# A nanobody against an ArsR-family regulator, one side chain at a time

Let's begin with an arginine. It sits on a strand of our target, a DNA-binding transcriptional regulator of the ArsR family from Pseudomonadota, and both CDR1 and CDR3 of our nanobody reach it. Around it lie other basic residues and a helical surface with exposed hydrophobic side chains.

Here is the target: MIMEPAALDRIFHALSDRSRRGMVDRLGRGPASVMELAKPLSMTLPTVMKHLSVLESSGLVLSEKAGRVRTYHLQQEALGHLDRWISERNRQS

And here is the starting nanobody: EVQLVESGGGLVQPGGSLTLSCAASGSTSNIRDMAWYRQAPGKKRELVAGIGIAGLTKYMDSVKGRFTISRDNAKNSVYLQMNSLRAEDTAVYYCTASTVNEDTGADDDYWGQGTLVTVSS

A model of the two together, with the target as the first chain:
Amino acid sequence: MIMEPAALDRIFHALSDRSRRGMVDRLGRGPASVMELAKPLSMTLPTVMKHLSVLESSGLVLSEKAGRVRTYHLQQEALGHLDRWISERNRQS
Amino acid sequence: EVQLVESGGGLVQPGGSLTLSCAASGSTSNIRDMAWYRQAPGKKRELVAGIGIAGLTKYMDSVKGRFTISRDNAKNSVYLQMNSLRAEDTAVYYCTASTVNEDTGADDDYWGQGTLVTVSS
Repeated sequence: MIMEPAALDRIFHALSDRSRRGMVDRLGRGPASVMELAKPLSMTLPTVMKHLSVLESSGLVLSEKAGRVRTYHLQQEALGHLDRWISERNRQS
Repeated sequence: EVQLVESGGGLVQPGGSLTLSCAASGSTSNIRDMAWYRQAPGKKRELVAGIGIAGLTKYMDSVKGRFTISRDNAKNSVYLQMNSLRAEDTAVYYCTASTVNEDTGADDDYWGQGTLVTVSS
């Protein structure tokens, strides 16, 4: 299986932060806007948006706009790639 | 506060190719989506192709397989490679960018002035 090293690097970097993992947990329960993420995490909008940019660049999160509202969605396929990589390492032992 | 400047439009024969370019300047750090729209005389503006910050692309059905959108995040630029051009592709092509407002979380749209593509024998 061929996986781009830069793509895997971006996924690991995105998940190396406690706040970003909390966002992934929340998005696992359903889509959310920036405001819907910021309030429960007690974070400022600029901070949330900085973290979302990292998550989006990794492919773990995608966003779509409808009018002036941008809604963020967790991409389980990207998590599946990570899970497969981890599982392969476990099988090699 | 994003400015978008298109280039690369012109006159081309059916079956020909053009590459459109668009460079963003100003407050570019919060740009999320970039896209190309087009508008022919007497018709509504329509999305041609879009590309997200992670590189995922979308195309209108009539251009799939003929047009390719790409972006260079380091240059804040988006490109549209147009191949196998047809008369019905004649339009003014507009570059767009979506940005997230840091105060409200709302998504704002910015538009370029447009570049004319004419496909004619």

Every structure and binding outcome here is a prediction, with no experimental measurement behind it. We compare each mutant with the parent sequence, meaning the best design so far.

## Asp107Asn

We start in CDR3, where Asp107 forms salt bridges with target Lys65 and Arg70 and a backbone hydrogen bond with target Arg68. Given Asp107Asn, the model would expect essentially unaltered binding, so the parent sequence stays. Asparagine loses the salt bridges but keeps the backbone bond, and its hydrogen bonds to target Arg70 and the Gly67 backbone probably compensate.

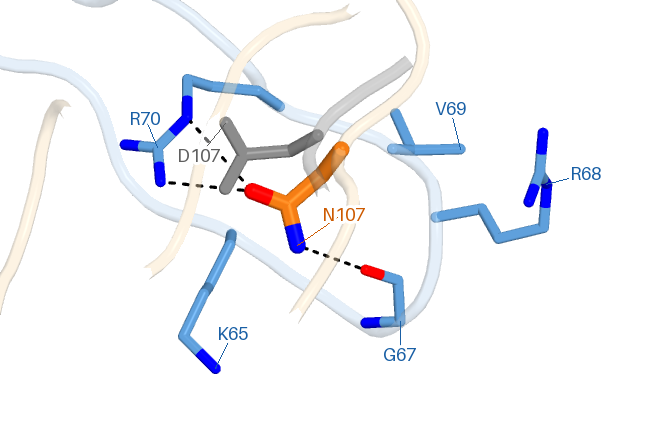
Asp107Asn, with the old side chain in gray, the new one in orange, and target Lys65, Gly67, Arg68, Val69 and Arg70 in blue. Each close-up shows one of several predicted models, with close polar atoms joined by dashes; a bond that most other predictions lack is treated as absent in the text.

## Asp107Gly

Now we remove that salt-bridging side chain altogether. The computed result for Asp107Gly is weaker binding. No reliable bound arrangement emerges, but the comparison with asparagine suggests that a polar side chain matters here more than charge does.

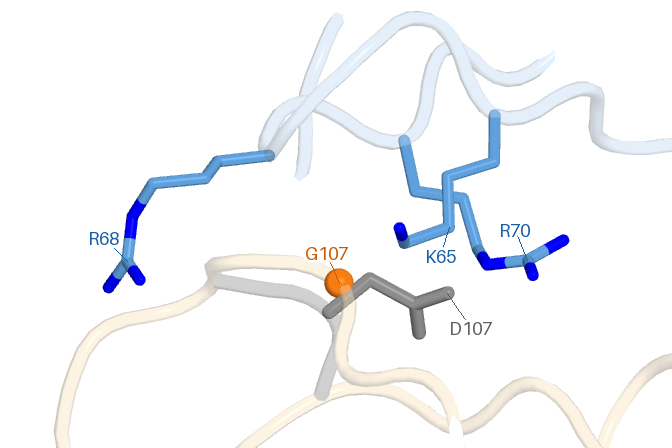
Asp107Gly beside target Lys65, Arg68 and Arg70.

## Asp33Thr

Over in CDR1, Asp33 has its own salt bridge to target Arg70. Note that Asp33Thr is expected to weaken the complex, so aspartate stays. The mutant's placement is uncertain; presumably a neutral, branched threonine cannot replace the charge pairing.

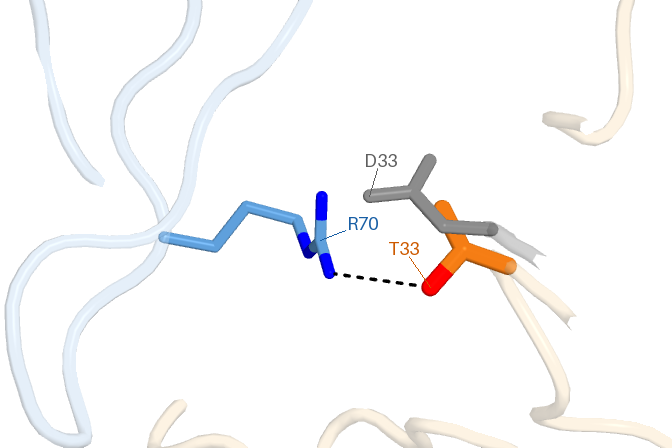
Asp33Thr beside target Arg70.

## Ile53Thr

In CDR2, Ile53 rests against target Glu56. Ile53Thr leaves the binder's predicted hold about as it was, and we keep isoleucine. Threonine only grazes that glutamate, while binder Ser98 picks up contacts with target Lys65 and Arg70, perhaps offsetting the loss.

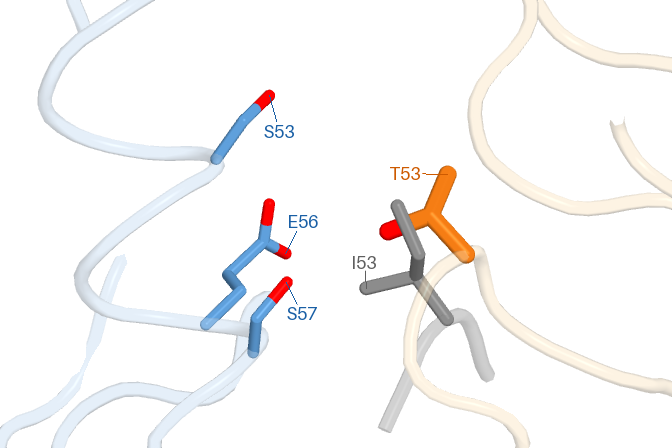
Ile53Thr with target Ser53, Glu56 and Ser57.

## Asp108Tyr

Back in CDR3, Asp108 pairs its charge with Arg68 in a target loop. For Asp108Tyr, the model expects binding to hold steady, and the parent sequence stands. Tyrosine lies against the same arginine, so packing seems a fair exchange for the salt bridge.

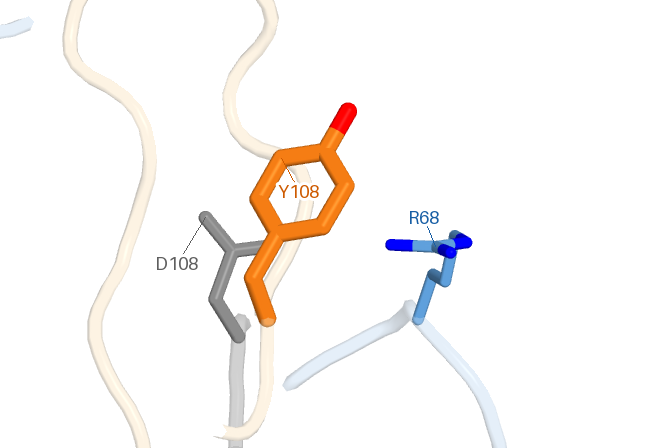
Asp108Tyr beside target Arg68.

## Ala54Asn

Ala54, in CDR2, just brushes target Glu56 and Ser57. If the binder is given Ala54Asn, it is predicted to bind much the same, so we leave this change behind. Binder Ser98 gains a hydrogen bond to target Arg70, but the asparagine only skims target Glu56 and Leu62, probably too lightly to matter.

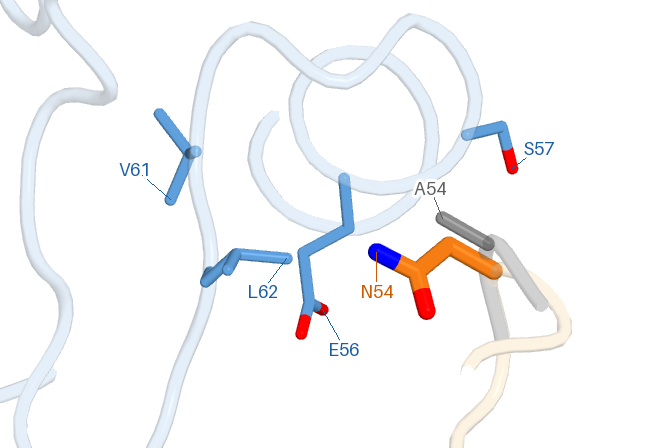
Ala54Asn with target Glu56, Ser57, Val61 and Leu62.

## Asp108Glu

What about lengthening the CDR3 acid that pairs with target Arg68? Given Asp108Glu, the model would expect about the same binding, and aspartate remains. Glutamate finds no lasting contact, while binder Ser98 gains a hydrogen bond to target Lys65. As with tyrosine, this salt bridge looks dispensable.

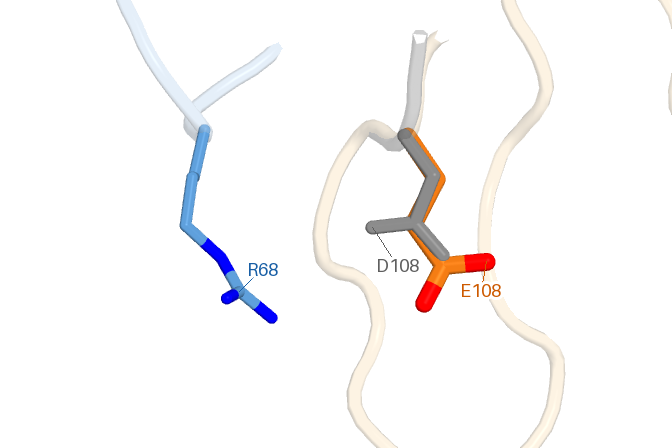
Asp108Glu beside target Arg68.

## Ala106Leu

Nearby in CDR3, Ala106 sets its methyl group against target Arg68. For Ala106Leu, the computation gives tighter binding, and this mutant becomes the parent sequence. Leucine reaches target Val69 as well, likely burying more nonpolar surface. Binder Ser98 also meets target Lys65, and binder Asp107 adds a backbone hydrogen bond to target Arg68.

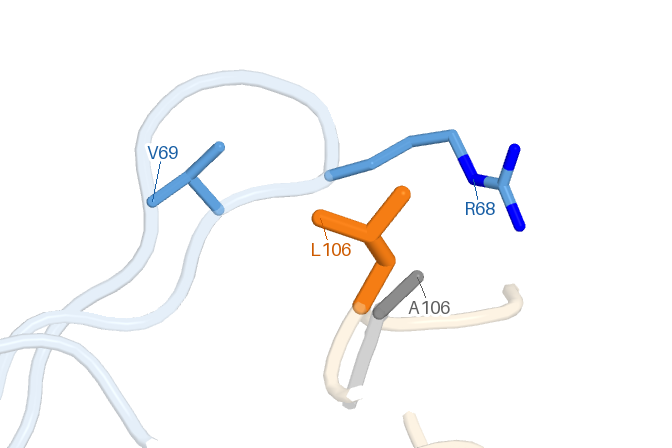
Ala106Leu with target Arg68 and Val69.

## Leu106Val

Next we shorten that leucine, which spans target Arg68 and Val69. Leu106Val is expected to weaken the complex greatly. We have no trustworthy structure to explain it, but valine branches close to the backbone and may strain the loop while lacking leucine's reach.

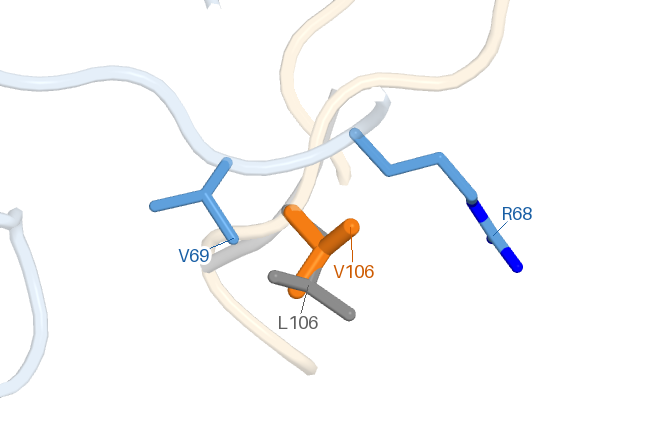
Leu106Val with target Arg68 and Val69.

## Leu106His

Suppose we offer target Arg68 and Val69 a ring in place of leucine. Leu106His leaves the modelled hold looser, so leucine stays. Again the complex cannot be placed with confidence; a polar, rigid ring may suit this spot less than a flexible hydrocarbon.

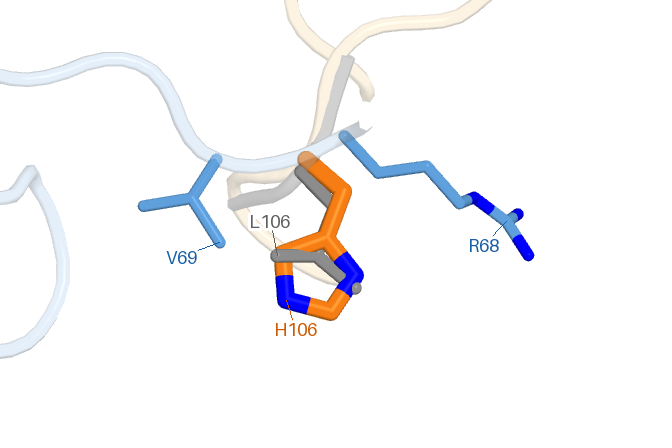
Leu106His with target Arg68 and Val69.

## Asp103Ser

Asp103, also in CDR3, makes only glancing contact with target Leu45. For Asp103Ser, the model expects binding to stay level, and we keep aspartate. Serine is just as loosely engaged, which suggests the charge contributes little.

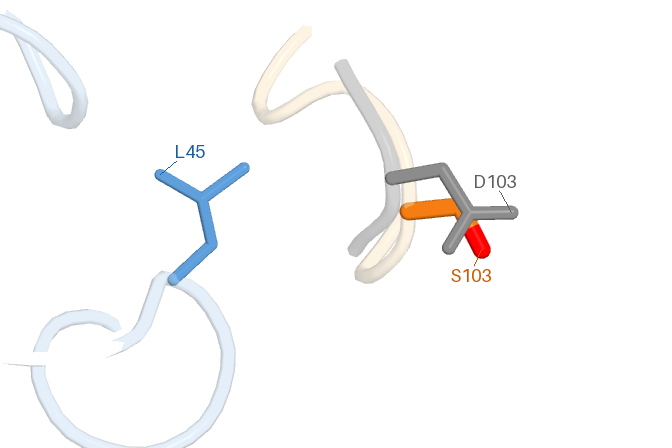
Asp103Ser near target Leu45.

## Ile53Leu

We return to CDR2, where Ile53 leans on target Glu56. If the binder is given Ile53Leu, it is predicted to bind better, and we carry the change forward. Leucine contacts both Ser53 and Glu56 on the target helix, and binder Arg32 gains a hydrogen bond to the backbone of target Met49. Since leucine and isoleucine are isomers, shape is the likely explanation.

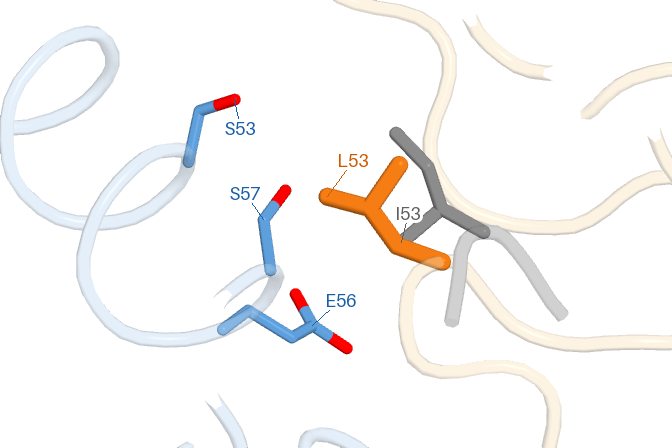
Ile53Leu with target Ser53, Glu56 and Ser57.

## Asp103Glu

Now we lengthen CDR3's Asp103, on the fringe of target Leu45. Given Asp103Glu, the model would expect no real difference in binding, so the parent sequence stands. Glutamate hardly reaches that leucine either, consistent with a peripheral position.

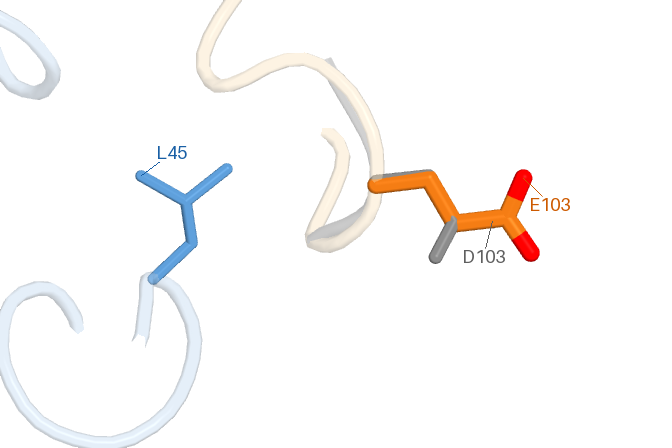
Asp103Glu near target Leu45.

## Val100Leu

Val100, in CDR3, sits against Met49 on a target helix. The computed outcome for Val100Leu is tighter binding, making this our parent sequence. Leucine keeps that contact and extends to target Val34 and Arg70, apparently filling space that valine leaves open. Binder Ala54 also settles against target Glu56.

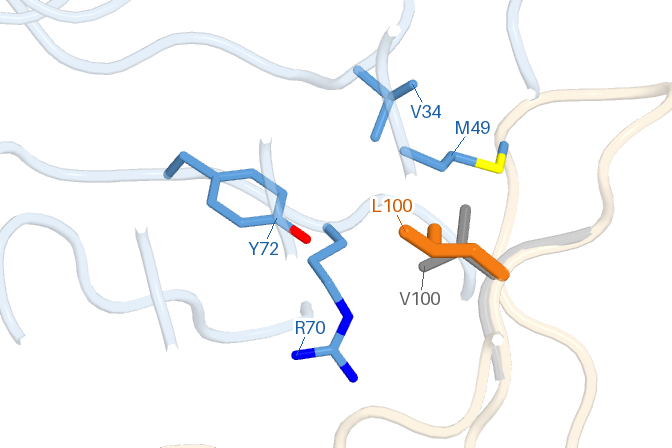
Val100Leu with target Val34, Met49, Arg70 and Tyr72.

## Gly105Leu

Gly105, in the same loop, lightly touches the target's hydrophobic Val34, Leu45 and Met49. Note that Gly105Leu is expected to weaken the complex severely, so glycine stays. The leucine does pack against target Val34, Met35 and Leu45, but binder Leu100 loses target Arg70, and binder Ala54 loses target Glu56. Perhaps the bulk displaces the binder, or the loop needs glycine's backbone freedom.

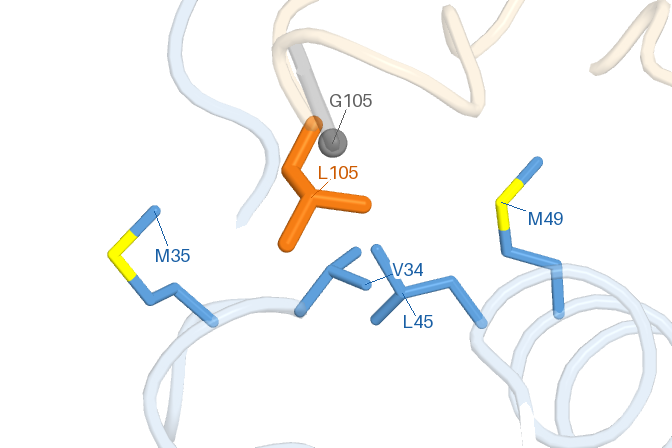
Gly105Leu with target Val34, Met35, Leu45 and Met49.

## Leu56Arg

In the current parent sequence, CDR2's Leu56 only skims target Leu62. Leu56Arg leaves the predicted hold much as it was, and is not retained. Arginine makes fuller contact with that leucine, but binder Ala54 slips off target Glu56, so the effects may cancel.

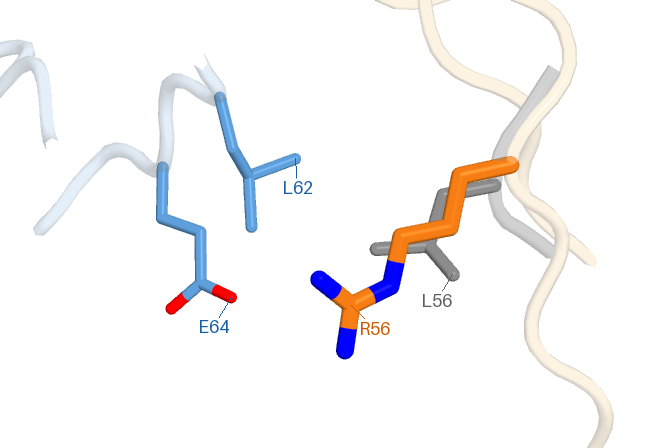
Leu56Arg with target Leu62 and Glu64.

## Ala54Gly

Consider Ala54 itself, the CDR2 residue now resting on target Glu56. For Ala54Gly, the model expects binding to hold, and alanine stays. Glycine scarcely meets target Glu56 and Ser57, and binder Asp33 comes near the like-charged Glu56. Neither shift appears to cost much.

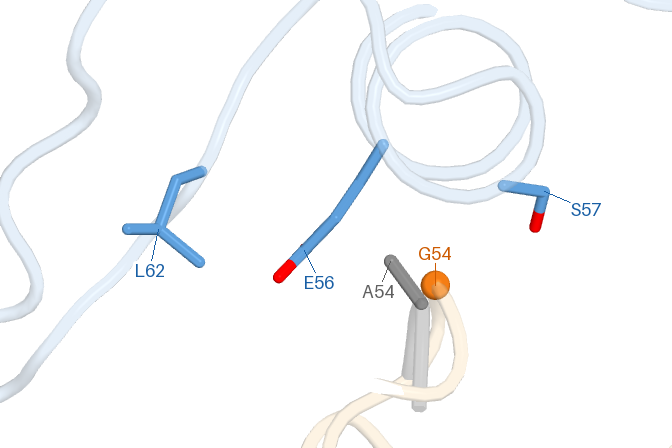
Ala54Gly with target Glu56, Ser57 and Leu62.

## Ile53Leu + Val100Leu + Ala106Leu

Our best design, then, carries Ile53Leu + Val100Leu + Ala106Leu, and is predicted to bind far better than the start, with a confidently modelled interface.

Here is its sequence: EVQLVESGGGLVQPGGSLTLSCAASGSTSNIRDMAWYRQAPGKKRELVAGIGLAGLTKYMDSVKGRFTISRDNAKNSVYLQMNSLRAEDTAVYYCTASTLNEDTGLDDDYWGQGTLVTVSS

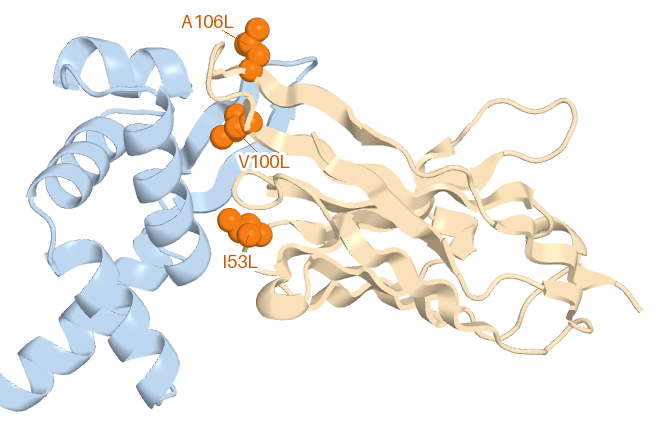
The whole final complex, with the target in pale blue, the binder in pale orange, and side chains that differ from the start as orange spheres.

So what does this target want? The predictions favor polar partners for the arginine we began with, target Arg70: an acid at binder position 33, and aspartate or asparagine at 107, whose backbone pairs with target Arg68. Binder Arg32, Ser98, Glu102 and Asp109 also make contacts, although no mutant tests them.

Around that center, the predictions favor leucine at binder position 53 against target Ser53 and Glu56, at 100 among target Val34, Met49 and Arg70, and at 106 over target Arg68 and Val69. At each, leucine outperforms the side chains tried that branch next to the backbone. Binder positions 54, 56, 103 and 108 tolerate the changes we have seen without gaining from them.

Finally, the predictions argue against threonine at binder position 33, glycine at 107, valine or histidine at 106, and leucine in place of Gly105. Even beside a hydrophobic patch, a larger side chain can cost more than its new contacts return.